Designing a minibinder against Legionella 8-oxo-dGTP diphosphatase

A tyrosine on a β-strand is the most distinctive residue of this site on Legionella 8-oxo-dGTP diphosphatase. It offers a binder an aromatic ring, a hydroxyl group and a stretch of backbone, with hydrophobic side chains and several glutamates nearby.

Target sequence: MKVAVAVITDARQRILITQRSQKTTHAGYWEFPGGKLEAGEEATLALIREIEEEVGLEVLHYTFLGEVNHTYSQHRVSLLIYHVDKFSGEAYPREGQMDLRWVDANSLQQFAFPAANLEIIKLLKKQHIIYR

Starting binder, 93 residues: DDDDDRARALRLARRIIARLQRIGRRLRAPRPPVGVVERFPFRRRGRDRRVVLALDVDADGRYRVKLGRPPLDGRRVPRRLLRALERLVAAAR

Structure prediction before any mutation:
């Protein structure tokens, strides 16, 4: 299964994270916005679609950061990670997320993330998206 | 009508492609692949619609044009728009 994931940064270099709904697995955990690719869908189009659906932002510019492979309870996931540094609109929770926050990169450690999302944070450090 | 909206979308797509080609020709050093997204509003049968165009550019300045799938209304991206955008991409070679 492939999932497109956006690391969205604003002009102040804050990162957008959302809190999972209570009616989902890992309820209350935080994550980077994203979603599954549909059948035959290009990953970048899935990125654009999912970000608009979940947080109401119109993606304008992205850069591919890398792929994270992870196994969740017998479920294999390939996360395709994109940095989104330009967008329009104001972010709000559109799909029942408990909360949505713009956070400084140095504050990410204060939030509970699923294991696969922790790998994304490692990628961000390696690519110098954070600690700048 | 649909033809006017298609013509507007085509003009925008051509400007985006030409701009990215100029940027690619000016680049001296490799950089990571980037993507640019444009959205073309148009009106069809009294309804507001959008076509999403994603333009990926690699480090060599080569590009790939991607059109949203499925379209915003699921099934109704005009065939003329798709063919015209495809021709613009082909002509940019």
């Amino acid at each position: 299964m492939k999932v497109a994931v956006a690391v969205i940064t604003d002009a102040r270099q804050r990162i957008l994270i959302t809190q999972r709904s209570q009616k989902t697995t890992h309820a209350g955990y935080w994550e980077f916005p994203g979603g599954k690719l549909e059948a035959g869908e290009e990953a970048t189009l899935a990125l654009i679609r999912e970000i608009e659906e979940e947080v109401g932002l119109e993606v304008l510019h992205y850069t591919f950061l890398g792929e994270v492979n992870h196994t969740y309870s017998q479920h294999r996931v390939s996360l395709l990670i994109y940095h989104v540094d330009k967008f329009s609109g104001e972010a709000y929770p559109r799909e029942g997320q408990m909360d949505l926050r713009w956070v400084d990169a140095n504050s990410l450690q204060q939030f509970a993330f699923p294991a696969a999302n922790l790998e994304i944070i490692k990628l961000l450090k390696k690519q110098h998206i954070i600690y700048r | 009508d649909d033809d006017d909206d298609r013509a507007r979308a085509l003009r925008l797509a051509r400007r985006i492609i030409a701009r990215l080609q100029r940027i690619g020709r000016r680049l001296r050093a490799p950089r990571p692949p980037v993507g640019v997204v444009e959205r073309f509003p148009f009106r069809r049968r009294g309804r507001d619609r959008r076509v999403v165009l994603a333009l990926d550019v690699d480090a060599d300045g080569r590009y790939r044009v991607k059109l949203g799938r499925p379209p915003l209304d699921g099934r109704r991206v005009p065939r003329r728009l798709l063919r015209a955008l495809e021709r613009l991409v082909a002509a940019a070679r």

All structures and binding outcomes described here were computed, and none was measured.

In the starting model, the binder's first strand paired with the target's backbone, Gly35 with target Tyr62 and Val37 with target Leu60. Its second and third strands added side-chain contacts, including salt bridges to target Glu58 and Glu42. Each design below edited the running best, initially the starting binder, and all edited positions belong to the binder.

Design 1. The binder with R19A and V34T was predicted to bind about as strongly as the running best. Position 19, in the first helix, had no lasting target contact as arginine or alanine. On the first strand, Thr34 rested against target His61 just as the similarly shaped valine had. Neither edit was carried forward.

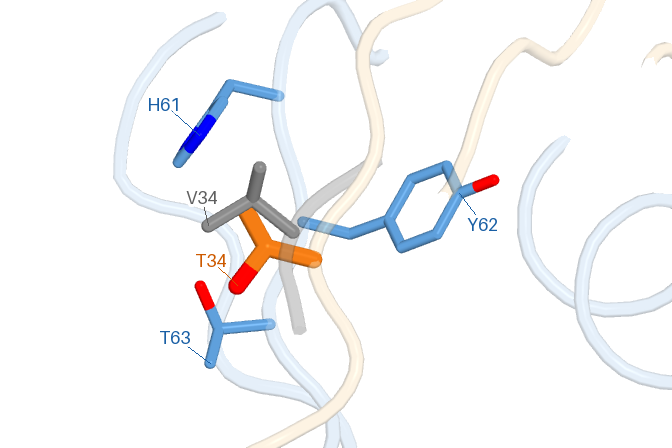
V34T beside target His61, Tyr62 and Thr63, with the old side chain in gray, the new one in orange and target residues in blue. In every panel, a dashed line is a polar contact in that particular model; the text goes by what most predictions agree on, which may be fewer bonds.

Design 2. Following G35I and L67Y, the target was predicted to be bound far worse than by the running best. Gly35 had shared a backbone hydrogen bond with target Tyr62, while Leu67, on the third strand, only grazed target Leu45. The variant could not be placed reliably and was dropped. A side chain at position 35 may have crowded the paired strands.

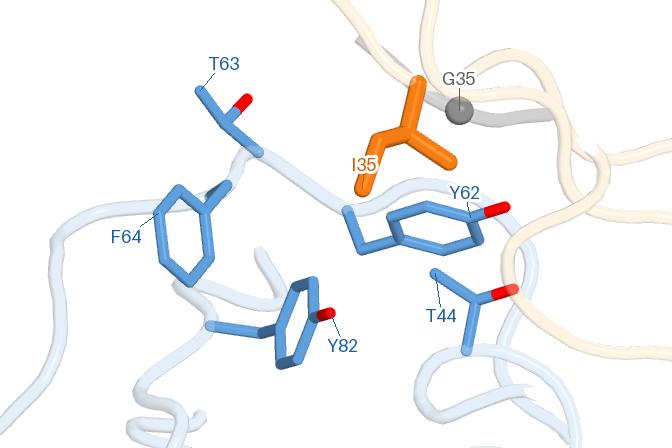
G35I overlaid on the earlier pose, near target Tyr62, Thr63 and Phe64.

Design 3. The call for R39E with D56N was that predicted binding fell steeply. Arg39, on the first strand, had lain against target Glu58 and hydrogen-bonded to the backbone of target Val59. Asp56, on the second, had hydrogen-bonded to target Tyr62. No dependable complex emerged, and both edits were discarded. Glutamate cannot donate arginine's hydrogen bond and may also have been repelled here.

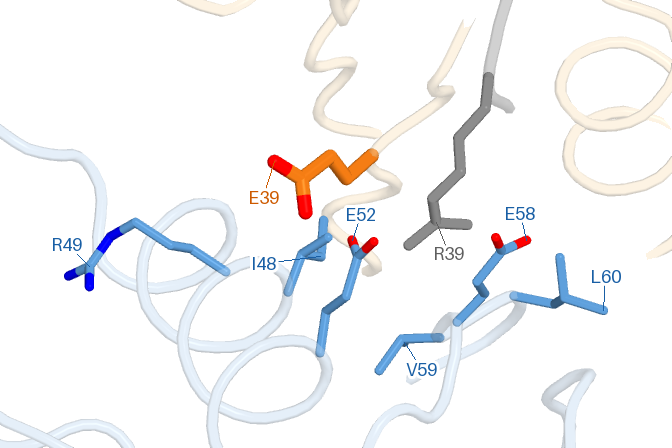
R39E overlaid on the earlier pose, near target Glu52, Glu58 and Val59.

Design 4. With G35N and R50A, the binder was expected to bind far less tightly. The edits added bulk opposite target Tyr62 and removed the second-strand arginine that had formed a salt bridge with target Glu58. Either could explain why the binder's position became uncertain, and neither was kept.

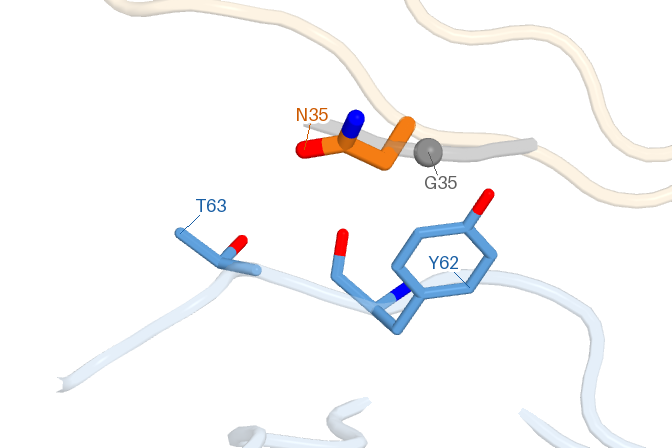
G35N beside target Tyr62 and Thr63.

Design 5. For the G35K and L67K variant, modelled binding deteriorated greatly. Long, charged side chains replaced the glycine paired with target Tyr62 and the leucine near target Leu45, leaving no trustworthy binding geometry. Extra positive charge evidently did not compensate, despite the site's glutamates, and the running best stood.

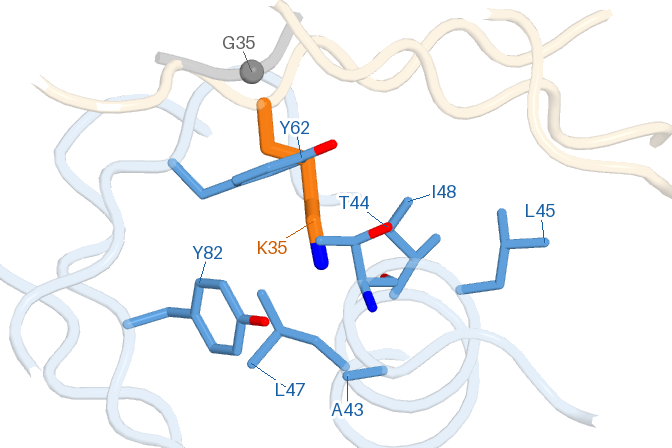
G35K overlaid on the earlier pose, near target Thr44, Ile48 and Tyr62.

Design 6. The binder with G35Y and R39Y was predicted to bind far more weakly than the running best and was set aside. Both original residues had hydrogen-bonded to the target's backbone, at Tyr62 and Val59 respectively. The new contacts could not be established, but two bulky rings plausibly kept the first strand from seating.

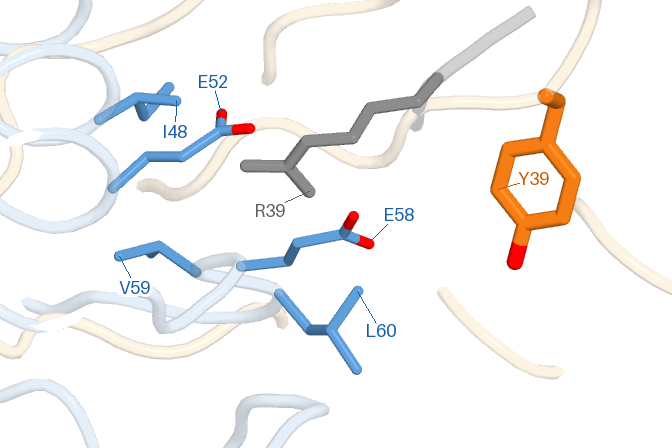
R39Y overlaid on the earlier pose, near target Glu58, Val59 and Leu60.

Design 7. Following P33I and R39I, predicted binding was far worse, and the edits were abandoned. Pro33, in the loop before the first strand, had only brushed target Thr63 and Phe64. The variant found no convincing placement. Isoleucine lacks the charge and hydrogen-bond donors that suited Arg39 to target Glu58 and Val59, although the loop edit may also have contributed.

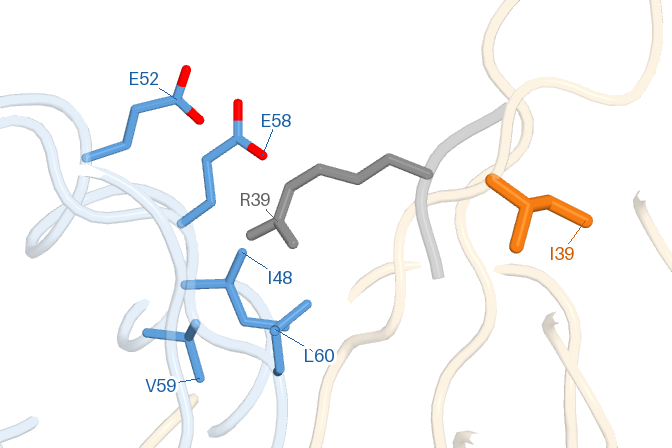
R39I overlaid on the earlier pose, near target Ile48, Glu58 and Val59.

Design 8. The call for L53I with L55V was that predicted binding rose steeply. Both positions lay on the second strand. Before and after, residue 53 had no lasting target contact and residue 55 only skimmed target Tyr62. Elsewhere, binder Arg19 gained a hydrogen bond to target His61, while binder Val34 stopped packing against it. These contacts hardly explain so large a gain. Isoleucine and valine branch at the β-carbon and favor strands, so they may have steadied the binder's sheet. The pair became part of the running best.

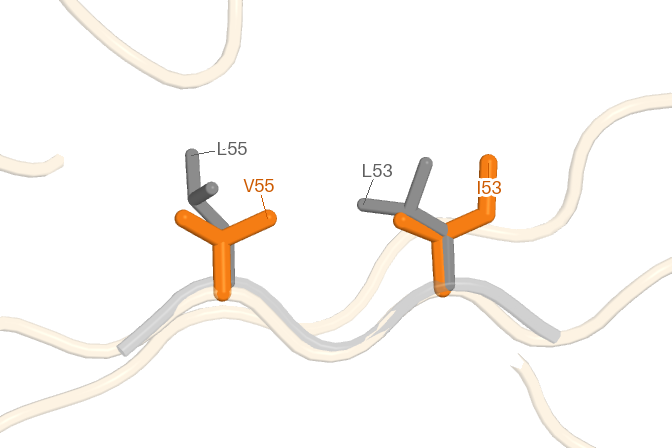
L53I and L55V, with no target residue close enough to be drawn.

Design 9. With A54G and V55S, the binder was expected to bind far less tightly. Ala54 had rested on target Tyr62, which Val55 touched only lightly. Glycine removed that methyl contact, and both edits probably loosened the second strand. The variant had no reliable bound arrangement and was not retained.

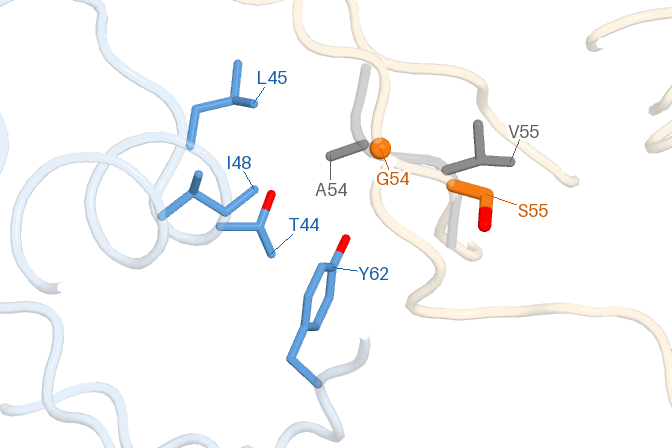
A54G and V55S near target Leu45, Ile48 and Tyr62.

Design 10. For the V34L and R39M variant, computed binding deteriorated sharply. Val34 now merely grazed target Tyr62 and Thr63, whereas Arg39 formed a salt bridge with target Glu58 alongside its hydrogen bond to target Val59. Methionine is long but supplies neither polar interaction, a likely reason that no clear complex formed. Both edits were dropped.

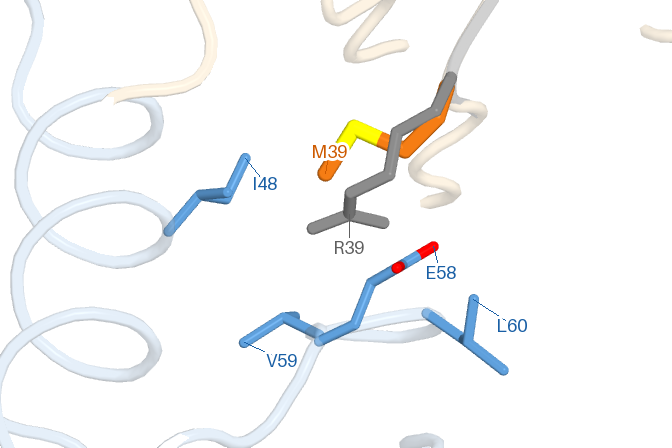
R39M beside target Glu58, Val59 and Leu60.

Design 11. The binder with P70R and R75V was predicted to bind far more weakly and was discarded. Neither loop position had made steady target contact, and the new Arg70 only just reached target Glu38. Binder Val34 regained its packing on target His61, but binder Arg19, Pro32 and Pro33 lost interactions with target His61, Thr63 and Phe64, respectively. The effect appeared indirect, perhaps through altered loop shape.

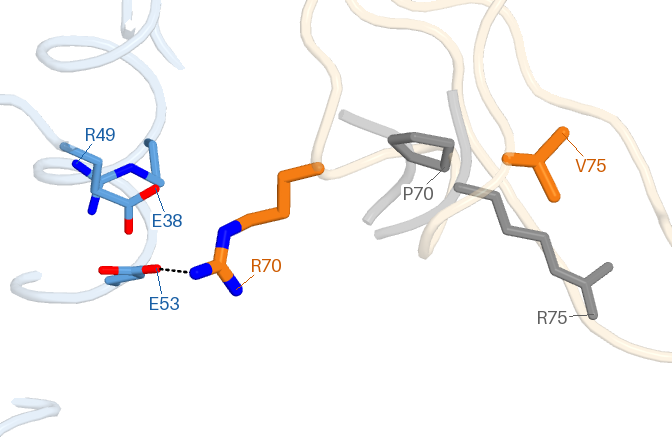
P70R and R75V with target Glu38, Arg49 and Glu53.

Design 12. Following V36L and A54L, the target was predicted to be bound worse than by the running best, which stayed in place. On the first strand, Leu36 kept valine's contact with target His61. Leu54 reached beyond target Tyr62 to Thr44, Leu45 and Ile48, but binder Val52 lost its packing on target Ile48, as did binder Lys66 on target Leu45. The larger side chain may have gained contacts by displacing its neighbors.

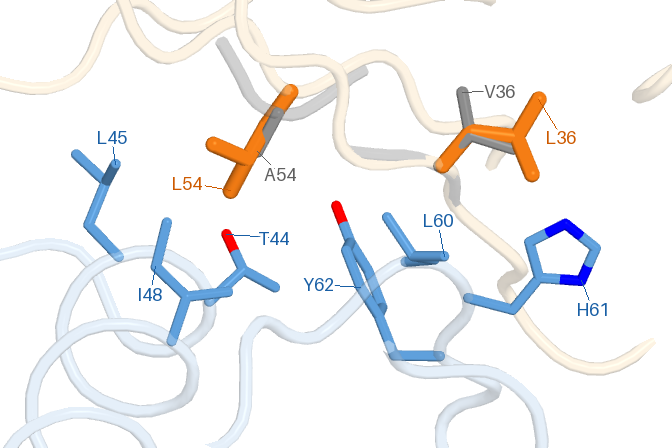
A54L and V36L among target Leu45, Ile48, His61 and Tyr62.

Design 13. The call for R39M with L67D was that predicted binding was far down. Methionine again removed the polar links to target Glu58 and Val59, while aspartate put a charge at a hydrophobic third-strand position near target Leu45. The binder could not be positioned with confidence, and neither edit survived.

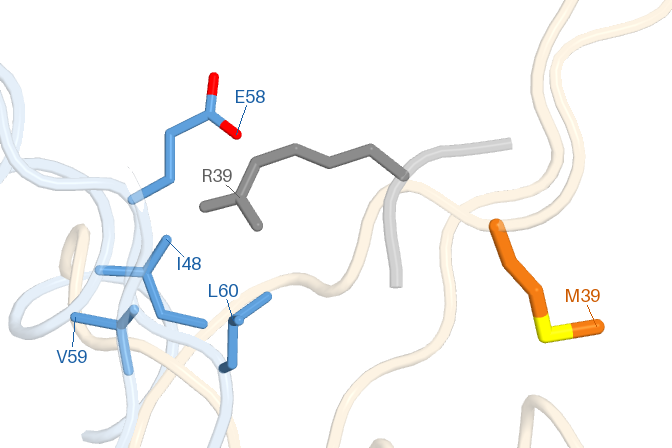
R39M overlaid on the earlier pose, near target Ile48, Glu58 and Val59.

Design 14. With R19Y and V36L, the binder was expected to bind less tightly. Arg19 had hydrogen-bonded to target His61 and the backbone of target Leu60, whereas Tyr19 made no lasting contact. Leu36 still met target His61, but binder Pro32 and Pro33 lost their hold on target Thr63 and Phe64. The edits may have unseated that loop, and they were left behind.

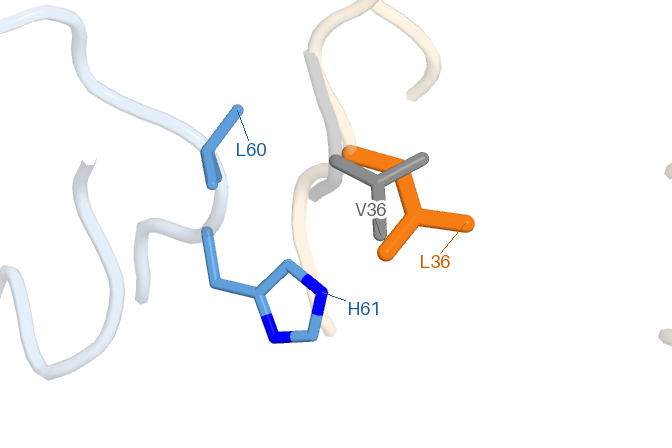
V36L beside target Leu60 and His61.

Design 15. For the R19L and R39K variant, modelled binding deteriorated greatly. Leucine could not reproduce Arg19's hydrogen bonds to target Leu60 and His61. Lysine kept the charge facing target Glu58, yet no credible complex resulted. Arginine's broad guanidinium group may be needed to engage that glutamate and the neighboring backbone together. The running best was unchanged.

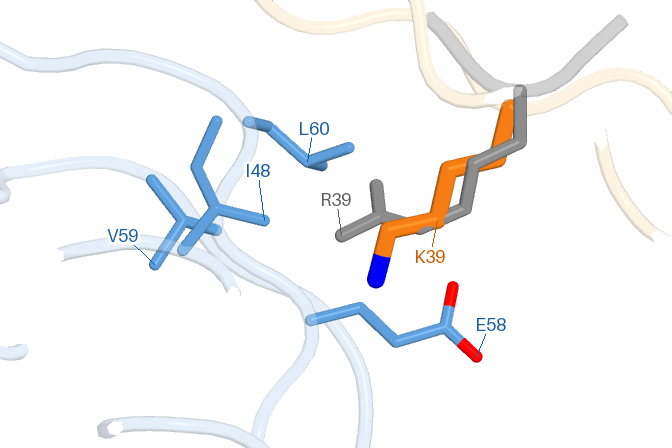
R39K beside target Glu58, Val59 and Leu60.

Design 16. The binder with V34G and R69H was predicted to bind far more weakly and was not kept. Position 34 touched the target strand only lightly in either form, and loop position 69 had no steady contact. However, binder Arg19 lost its hydrogen bond to target His61, and binder Pro32 and Pro33 lost their packing on target Thr63 and Phe64. Glycine may have made the start of the strand too flexible.

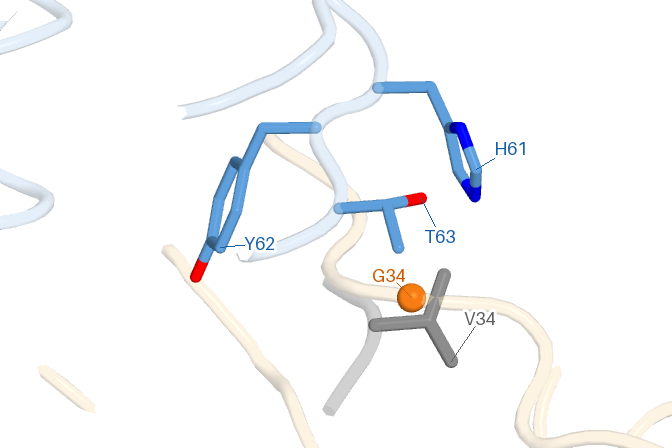
V34G beside target His61, Tyr62 and Thr63.

Design 17. Following R19N and P33V, the target was predicted to be bound better, and this design became the running best. Asn19 gave up the hydrogen bonds to target Leu60 and His61, suggesting that they were dispensable. Val33 kept the backbone hydrogen bond with target Phe64 but lost proline's packing there. The contacts do not explain the gain, though valine may have better suited the extended backbone entering the strand.

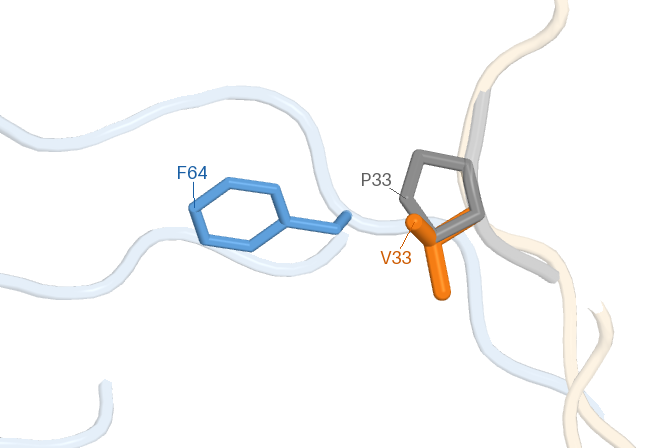
P33V beside target Phe64.

Design 18. The call for R50Y with D56N was that predicted binding went down. Tyr50 lost arginine's salt bridges to target Glu52 and Glu58, and Asn56 lay against target Tyr62 without aspartate's hydrogen bond. Binder Ala54 also lost contact with that tyrosine, and binder Lys66 lost its polar links to target Glu42 and Thr44. The original charges may have helped align the sheet, and both were retained.

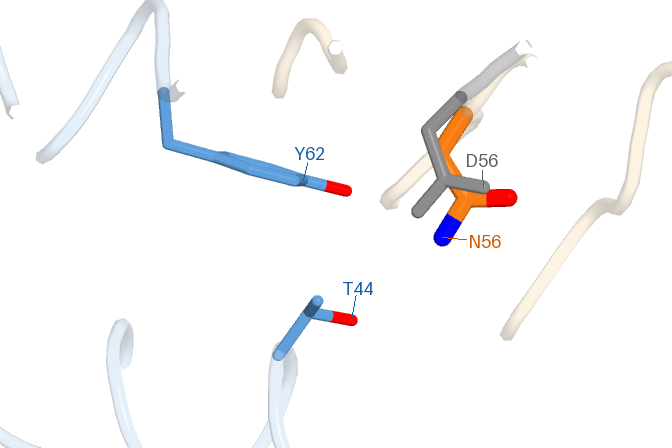
D56N beside target Thr44 and Tyr62.

Design 19. For the G35K and R39L variant, computed binding deteriorated severely. Lysine added bulk where glycine had paired with target Tyr62, and leucine could not supply arginine's polar bonds to target Glu58 and Val59. No reliable placement was found, probably because the first strand no longer fitted, and the edits were discarded.

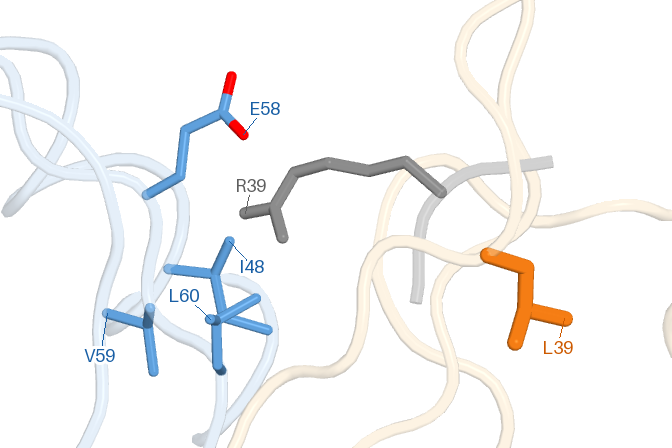
R39L overlaid on the earlier pose, near target Glu58, Val59 and Leu60.

The overall best was design 17, carrying R19N, P33V, L53I and L55V. It was predicted to bind far better than the starting binder, with a confidently modelled interface.

Final sequence: DDDDDRARALRLARRIIANLQRIGRRLRAPRPVVGVVERFPFRRRGRDRRVVIAVDVDADGRYRVKLGRPPLDGRRVPRRLLRALERLVAAAR

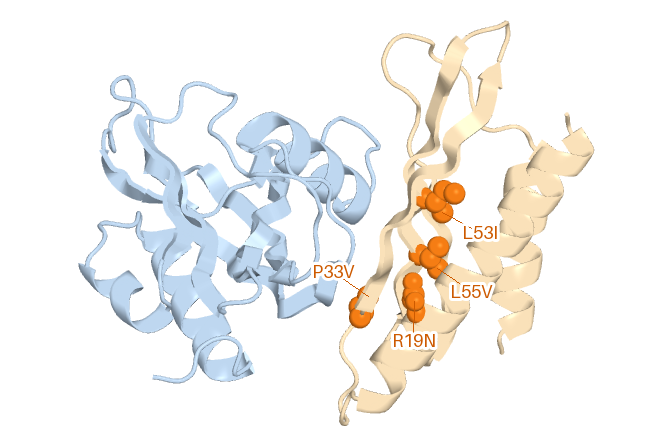
The whole final complex, with the target in pale blue, the binder in pale orange and side chains that differ from the start as orange spheres.

Taken together, the predictions favored a binder that paired along the target's backbone, with Val33, Gly35 and Val37 bonded to target Phe64, Tyr62 and Leu60. They favored glycine at position 35 and arginine at 39, facing target Glu58 and Val59. Every design replacing either was predicted to bind far worse, although each carried a second edit.

Around that strand, the favored design used compact hydrophobic side chains: Ile23 and Val36 against target His61, Pro32 against target Thr63, Val37 and Val52 against target Ile48, and Ala54 against target Tyr62. Charged residues completed the interface, with Arg50 meeting target Glu52 and Glu58, Lys66 meeting target Glu42, and Asp56 hydrogen-bonding to target Tyr62. Behind these contacts, the predictions favored the β-branched pair at binder positions 53 and 55. They disfavored designs that enlarged residues 36 or 54, introduced glycine at 34 or 54, removed the charges at 50 and 56, or pulled the loop at 32 and 33 off the target.